# Mutating a minibinder against a Burkholderia monooxygenase

The target is an antibiotic biosynthesis monooxygenase from Burkholderia, possibly one domain of the full protein. The binder is a 70-residue minibinder. Every structure and binding effect described here is computed, not measured.

Target sequence: MSVYLSMQRVRFSSPDGYEKFKMVFADVRNHLKEVPGFMHLTWWVHADDPAWFNEVSFWTSFDALRDWHANVYHKHAKEWAVRTGAIMEDIITNFELKNTRLIRVCPCCGTADDSPYPLEREQEVLGQPCGQCGFNFPVTSENTASTALYKDVGV

Starting binder: MPVTDEELDKAARFLRGVFSKNGIPVEVIVEDGEIVIIYEDPKLRDLLERILEYLSNEVPGIRIRLVLRA

The two are predicted to dock like this:
């Protein structure tokens, strides 16, 4: 399975741009959950320059990613943001995923582990306990690459 | 913005799962808009702090207290 990523680096017109944008973004995220080929989305505001908002989306194919970028719902949200002057820049970079590694430092014993994280086996990989002390690492919203897997694991 | 009761209950359940799966003997309760983690062994305090720090982004905006049972 080839996984594709799309990174958008967005500059808002002001440092409170994400606060003004977040309701529209939440609506987009809810729609995105149903888009064919969508896997996962992570986002953040730049810690030192909050006018910059960043997101990375994960896709099961390049065709799915391309269709999302052409999606009318997605395009209307972006056009609104540009027309109102909320977004001043948007740098869009697409990637084909080569590999993923997982580095976890056990909070119990401090042992660091660094292992391959093939996304097709993420439940198996994330479920591995600390090899030194047996601490069971939690599965979190940010350490998965599949929103569906995160929902199924629960706590 | 105040944290909802649903958000508090979800976070408490998540924390209980983490501690239970790891055999860490604590009680997790929701009280007055915050989560209280009650432990009986003083030696657990440092471990509990490290785990909570590790999980900080999973419970954003939620106040968490560690209470040693007398």
């Amino acid at each position: 399975m080839s996984v594709y990523l799309s990174m958008q680096r967005v500059r808002f017109s002001s440092p409170d741009g994400y606060e003004k944008f977040k309701m529209v973004f939440a609506d987009v995220r809810n729609h995105l959950k149903e888009v064919p080929g969508f896997m996962h989305l992570t986002w953040w505001v730049h810690a030192d320059d909050p006018a910059w908002f960043n997101e990375v989306s994960f896709w099961t194919s390049f065709d799915a990613l391309r269709d999302w970028h052409a999606n009318v719902y997605h395009k209307h949200a972006k056009e609104w943001a540009v027309r109102t002057g909320a977004i001043m820049e948007d740098i869009i970079t697409n990637f084909e995923l080569k590999n993923t590694r997982l580095i976890r430092v056990c909070p119990c014993c401090g042992t660091a582990d660094d292992s391959p994280y093939p996304l097709e086996r993420e439940q198996e990989v994330l479920g591995q306990p600390c090899g030194q002390c047996g601490f069971n690492f939690p599965v979190t919203s940010e350490n998965t690459a599949s929103t569906a897997l995160y929902k199924d694991v629960g706590v | 913005m105040p944290v909802t009761d649903e958000e508090l209950d979800k976070a408490a359940r998540f924390l209980r799962g983490v501690f239970s799966k790891n055999g860490i003997p604590v009680e997790v309760i929701v009280e007055d808009g915050e989560i209280v983690i009650i432990y009986e062994d003083p030696k657990l305090r440092d471990l509990l702090e490290r785990i909570l720090e590790y999980l900080s982004n999973e419970v954003p905006g939620i106040r968490i207290r560690l209470v040693l049972r007398a």

The site consists mainly of target loops: P107 and C108, the stretch from F135 to N143, and the tail around V155, with helical Y150 nearby. The binder meets it with helix 1 (F14, V18, K21, N22) and helix 2 (L47, R50, I51, Y54, L55, E58).

Residues numbered above 100 belong to the target, and the rest to the binder unless stated otherwise. Each candidate is made from, and compared with, the template: the best design so far.

## F to Y at position 14, V to I at position 18

In helix 1, F14 rests against V155 and V18 against P138. What does adding a hydroxyl to one and a carbon to the other do?

Prediction: Predicted affinity rises, and this candidate becomes the template. Y14 hydrogen-bonds to the V139 backbone and packs against Y150, while I18 stays on P138. The new bond is a plausible cause, though the mutations are not separated.

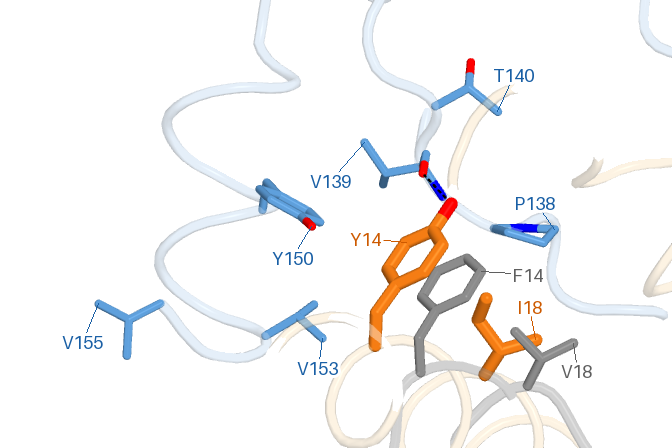
F to Y at position 14 and V to I at position 18 near P138, V139 and Y150, with old side chains gray, new ones orange and target residues blue. In every panel, a dashed line is a polar contact in that particular model; only those that persist from model to model count as bonds in the text.

## Y to F at position 54

The ring of Y54, in helix 2, lies against P107 and P138. Does its hydroxyl matter?

Prediction: Removing it is expected to hurt, so the template stays. F54 keeps P138 but leaves P107, and Y14 loses Y150, although E58 gains a hydrogen bond to Y150. Poorer packing in this setting may be responsible.

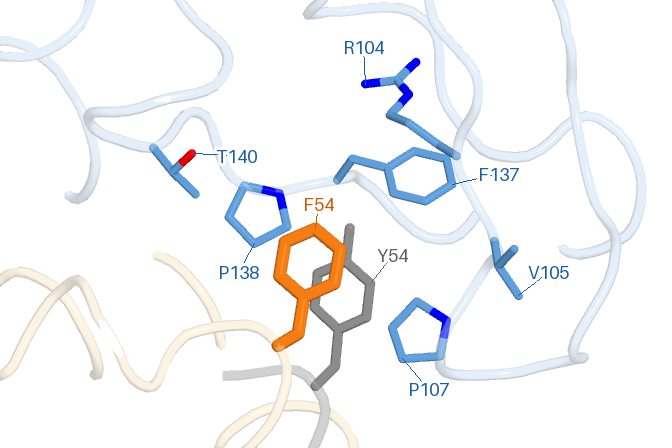
Y to F at position 54, with P107, F137 and P138.

## I to W at position 18, Y to F at position 54, N to S at position 57

I18 and Y54 both touch P138, and Y54 also meets P107. N57, in helix 2, has no lasting contact. How do these mutations fare together?

Prediction: The candidate ranks far lower and is dropped. It has no reliable binding pose, so contacts cannot identify the cause. Crowding around P138 is one possibility.

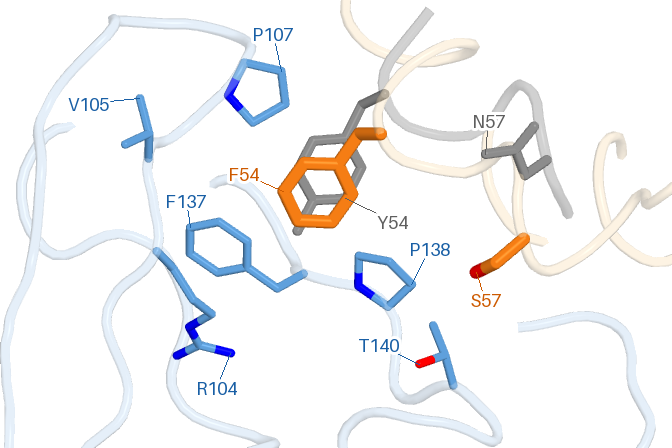
Y to F at position 54 and N to S at position 57, with P107, F137 and P138.

## R to L at position 50, L to F at position 55

In helix 2, R50 hydrogen-bonds to the P107 backbone and L55 sits against P138. What follows when the first turns nonpolar and the second aromatic?

Prediction: Predicted affinity falls sharply, and the template is unchanged. No dependable pose emerges. Leucine's side chain cannot make arginine's hydrogen bond, and phenylalanine may be too large beside P138; either could contribute.

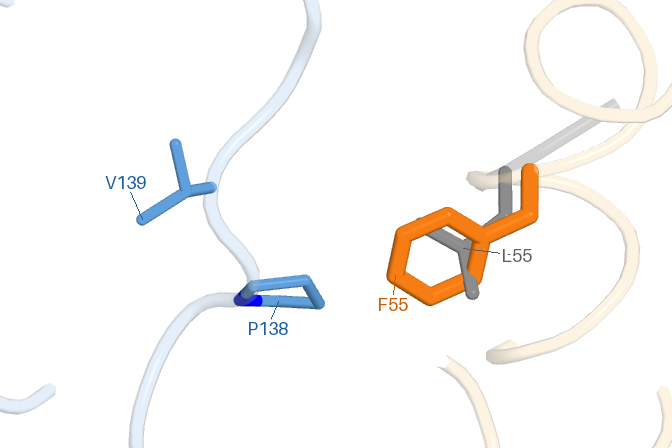
L to F at position 55, overlaid on the template's pose beside P138 and V139.

## I to W at position 18, Y to F at position 54

I18 contacts P138, and Y54 contacts both site prolines. How does this pair behave with N57 left alone?

Prediction: It is predicted to impair binding severely and is discarded. The pose is again uncertain, so S57 is not needed for that failure. Tryptophan apparently fits poorly among this candidate's other side chains.

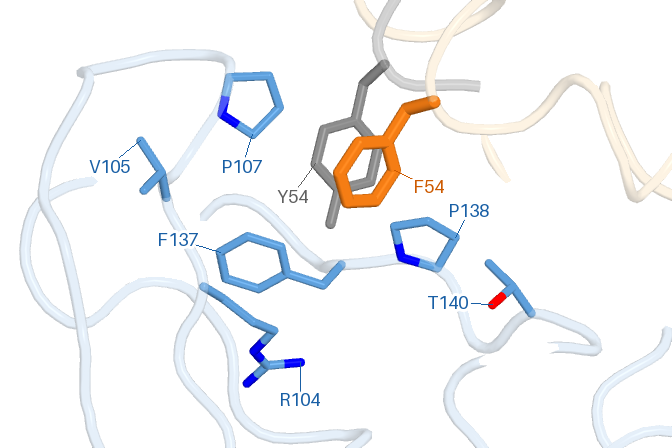
Y to F at position 54, shown with P107, F137 and P138.

## Y to L at position 14, I to V at position 18, P to T at position 60

Y14 bonds to V139 and touches Y150, I18 meets P138, and the loop residue P60 has no regular partner. What is the combined effect?

Prediction: The candidate ranks about level, and the template stays. V18 keeps P138, while L14 and T60 make no steady contact. The pose shifts: Y54 gains F137, and E58 loses its bond to the S141 backbone. Repacking may offset the lost bonds.

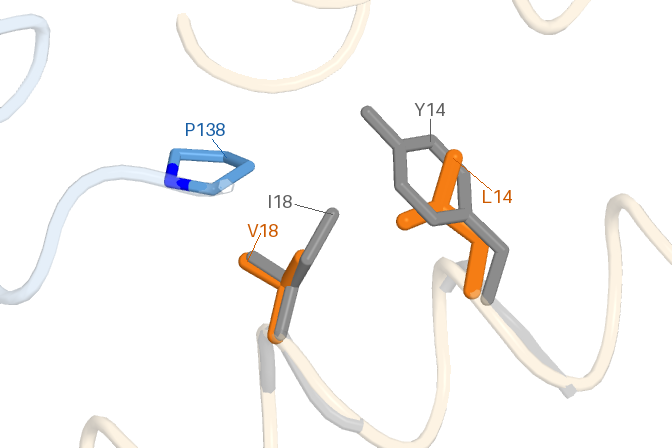
Y to L at position 14 and I to V at position 18 near P138, with the old binder overlaid on the new pose.

## K to A at position 10, Y to F at position 14

K10 and Y14, both in helix 1, lean on Y150, and Y14 also bonds to V139. What does trimming both do?

Prediction: Predicted affinity is lower, so neither mutation is kept. A10 and F14 still touch Y150, but the V139 bond disappears. Its loss, with no shift in pose to compensate, is a likely reason, though A10 may contribute.

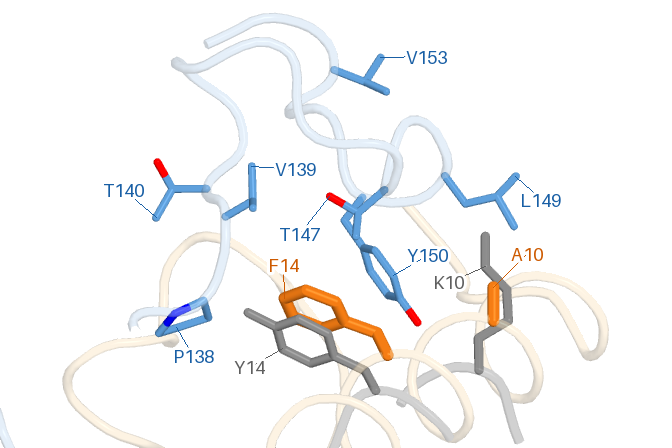
K to A at position 10 and Y to F at position 14, with V139 and Y150.

## Y to F at position 54, E to T at position 58

Y54 covers P107 and P138. E58, in helix 2, touches T140 and hydrogen-bonds to the backbone and side chain of S141. How does the candidate compare?

Prediction: Predicted affinity barely moves, and the template stands. T58 keeps only T140, but F54 adds F137 to both prolines and Y14 reaches L149. Extra nonpolar packing may balance the missing bonds.

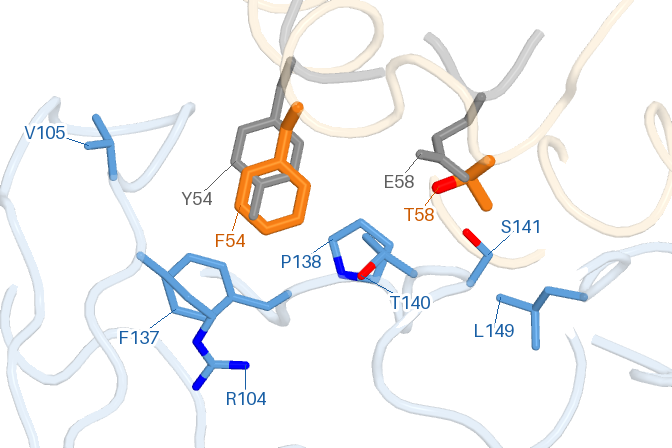
Y to F at position 54 and E to T at position 58, with F137, P138, T140 and S141.

## K to M at position 10, R to Y at position 13

In helix 1, K10 touches Y150 and R13 touches G154. Does replacing these positive charges matter?

Prediction: The ranking is essentially unchanged, as is the template. M10 retains Y150, while Y13 has no consistent contact. Neither charge appears essential.

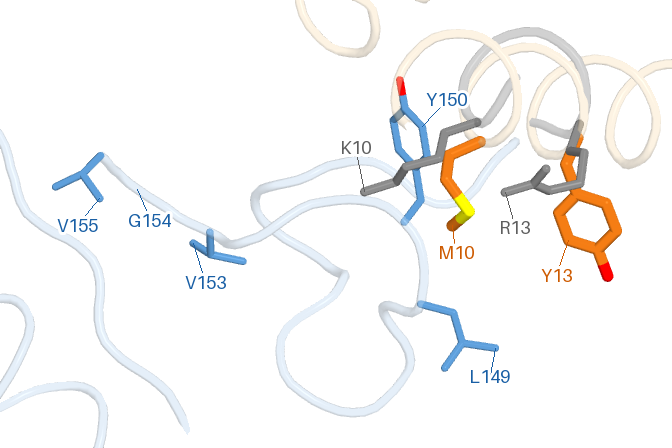
K to M at position 10 and R to Y at position 13, with Y150 and G154.

## R to Y at position 13, E to K at position 58

R13 lies against G154, while E58 touches T140 and bonds to S141. What happens when one charge is removed and the other reversed?

Prediction: Predicted affinity is about the same, and the template remains. Y13 leaves G154, and K58 keeps T140 without the S141 bonds. Y54 picks up F137, which may compensate.

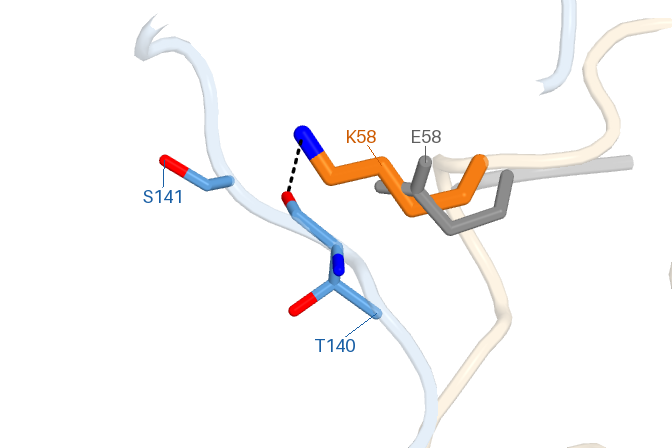
E to K at position 58, beside T140 and S141.

## Y to F at position 54, L to V at position 55, N to S at position 57

Y54 meets both prolines, L55 meets P138, and N57 has no stable partner. What comes of shrinking all three in helix 2?

Prediction: This is expected to help, and the candidate becomes the template. F54 contacts P107, F137 and P138, V55 keeps P138, and S57 makes no steady contact. Y14 loses Y150. Since F54 alone ranks lower, a smaller neighbor may let its ring settle, but V55 and S57 are not separated here.

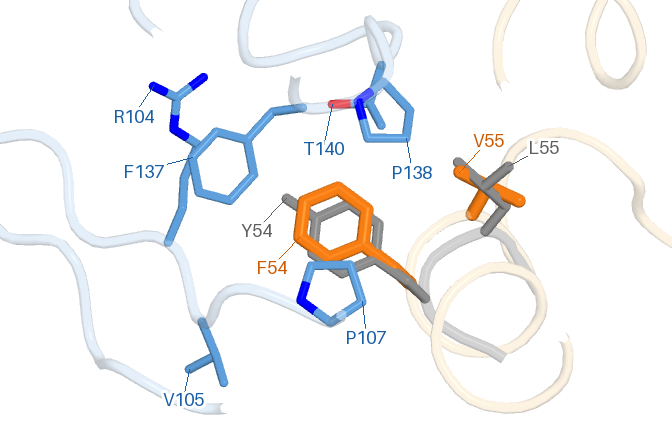
Y to F at position 54 and L to V at position 55, with P107, F137 and P138.

## Y to F at position 14, N to V at position 22, E to V at position 58

Y14 bonds to V139 and E58 to S141. N22, in helix 1, packs against F135 and N136 and bonds to the backbone and side chain of N136. How do nonpolar replacements fare?

Prediction: The candidate ranks much lower and is set aside. Its pose cannot be placed reliably. None of the new side chains can hydrogen-bond, so the combined loss probably matters.

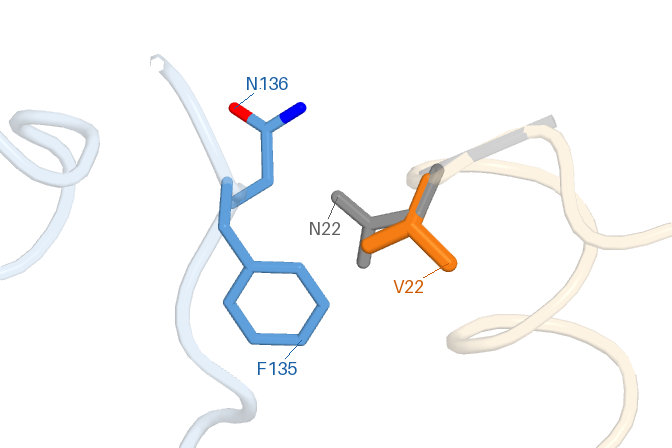
N to V at position 22, overlaid on the template's pose beside F135 and N136.

## I to W at position 18

I18 touches only P138, in a template now carrying F54, V55 and S57. What does a large ring do here?

Prediction: Predicted affinity is higher, and W18 joins the template. It spreads across N136, F137, P138 and V139. V55 gains T140, and E58 packs against and bonds to Y150. The earlier candidate with W18, F54 and S57 differs only in having L55, which suggests that valine leaves room for tryptophan.

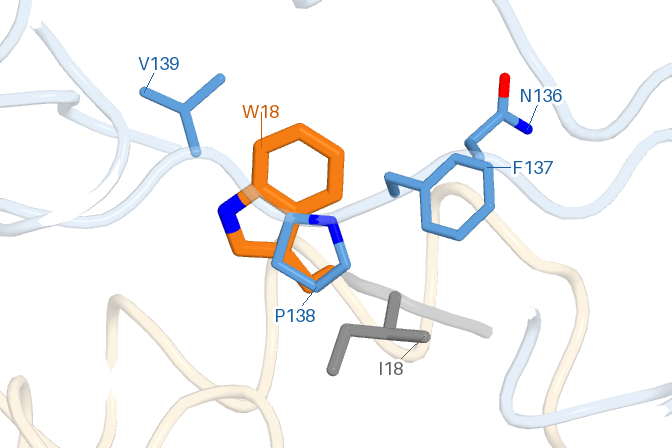
I to W at position 18, with N136, F137, P138 and V139.

## Y to L at position 14, E to H at position 58

Y14 bonds to V139. E58 now touches T140, S141 and Y150, bonding to the last two. What do leucine and histidine do in their place?

Prediction: They are expected to hurt badly, and the template is retained. No trustworthy pose is found. Both positions tolerate substitution in an earlier template, so losing these polar contacts together, or with W18 present, may be the problem.

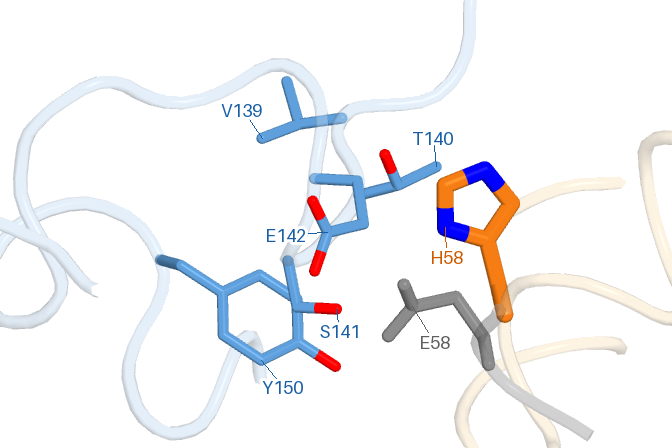
E to H at position 58, overlaid on the template's pose near T140, S141 and Y150.

## M to R at position 1

M1, in the binder's opening loop, only grazes the target's K22. Does a positive side chain make a difference?

Prediction: Predicted affinity drops steeply, so M1 stays. The pose becomes uncertain. Repulsion from the target's K22 is conceivable, but so faint a contact does not explain the size of the effect.

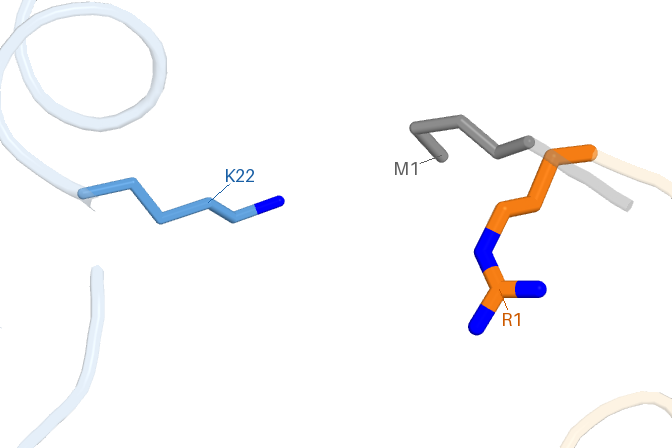
M to R at position 1, near the target's K22.

## S to T at position 57, E to D at position 58

S57 brushes T140, S141 and E142, while E58 bonds to S141 and Y150. What if the first gains a methyl and the second shortens?

Prediction: The pair is predicted to impair binding greatly and is not kept. T57 skims S141 and E142. D58 keeps its S141 bonds and touches T140 and Y150, but no longer bonds to Y150, and V55 loses T140. Aspartate's shorter reach may contribute, though these changes seem modest for such a drop.

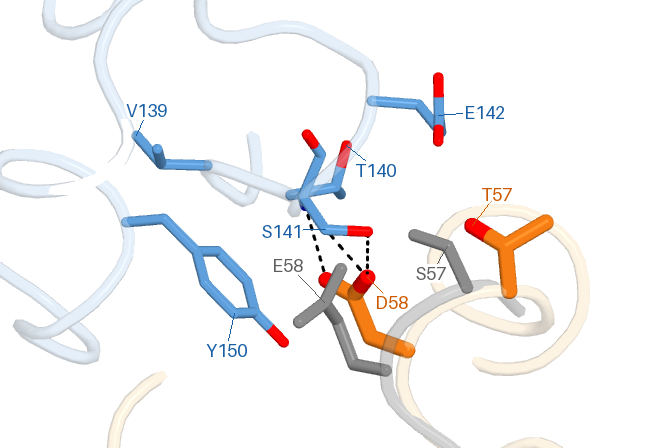
S to T at position 57 and E to D at position 58, with T140, S141, E142 and Y150.

## W to I at position 18, R to M at position 50

W18 spans N136 to V139, and R50 both packs against P107 and bonds to its backbone. How do aliphatic replacements compare?

Prediction: The candidate ranks lower, leaving the template in place. I18 reaches only P138, M50 touches P107 without bonding, and V55 loses T140. Undoing W18 probably costs packing, while the share due to M50 is unknown.

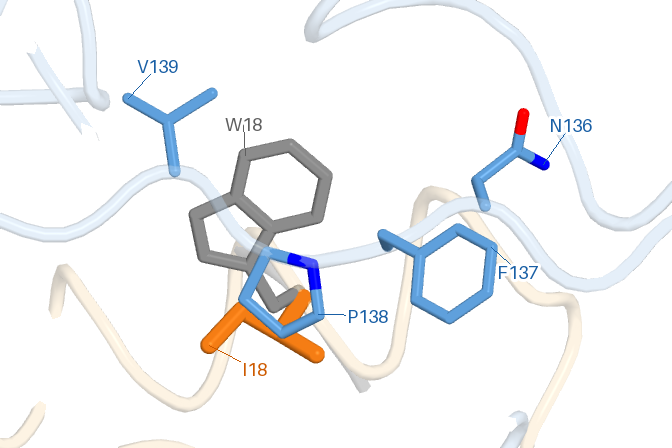
W to I at position 18, beside N136, F137, P138 and V139.

## E to A at position 53, P to R at position 60

Neither E53, in helix 2, nor P60, in the following loop, has a lasting target contact. Do mutations here register?

Prediction: They are predicted to improve binding, and the candidate becomes the template. A53 and R60 make no steady contact either, so contacts do not explain the gain. A more positive net charge or alanine's helix preference might.

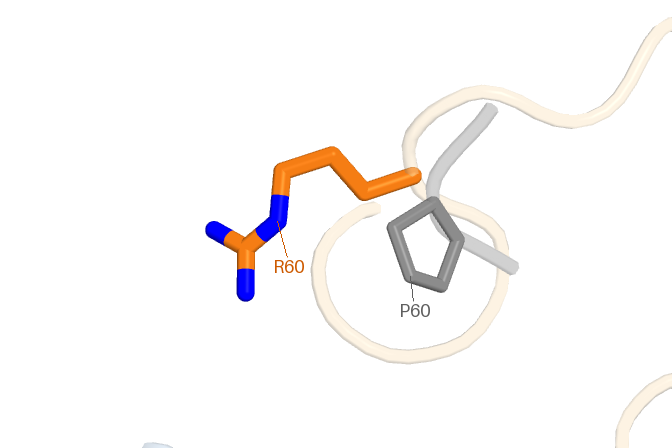
P to R at position 60, with no target residue close enough to draw.

## The resulting design

This last template is the overall best and ranks far higher than the start, with a confidently modelled interface. It carries Y14, W18, A53, F54, V55, S57 and R60.

Final binder: MPVTDEELDKAARYLRGWFSKNGIPVEVIVEDGEIVIIYEDPKLRDLLERILAFVSSEVRGIRIRLVLRA

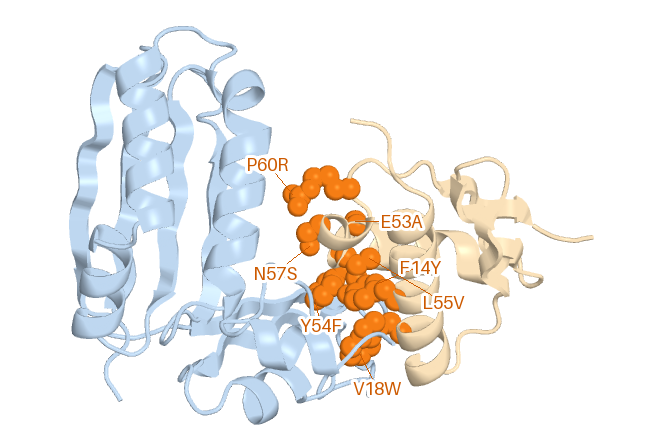
The final complex, with the target pale blue, the binder pale orange and side chains that differ from the start as orange spheres.

## What this target wants from a binder

The predictions favor nonpolar packing around P107, F137 and P138. Tryptophan at position 18 and phenylalanine at 54 suit this surface when paired with a small valine at 55. L47 and I51, never varied, extend the packing to C108 and F135.

Around that patch, they favor side chains that hydrogen-bond to the target's loops: tyrosine at 14 for V139, asparagine at 22 for N136, arginine at 50 for P107, and glutamate at 58 for S141 and Y150. Evidence for each comes from combined mutations, and positions 14 and 58 tolerate some changes in an earlier template. A53 with R60 is favored for unclear reasons, while positions 10 and 13 appear permissive.

The predictions argue against W18 alongside L55, removing several polar contacts at once, and pairing L50 with F55 or T57 with D58. They also disfavor arginine at position 1, where methionine packs against the target's M23 in the final model.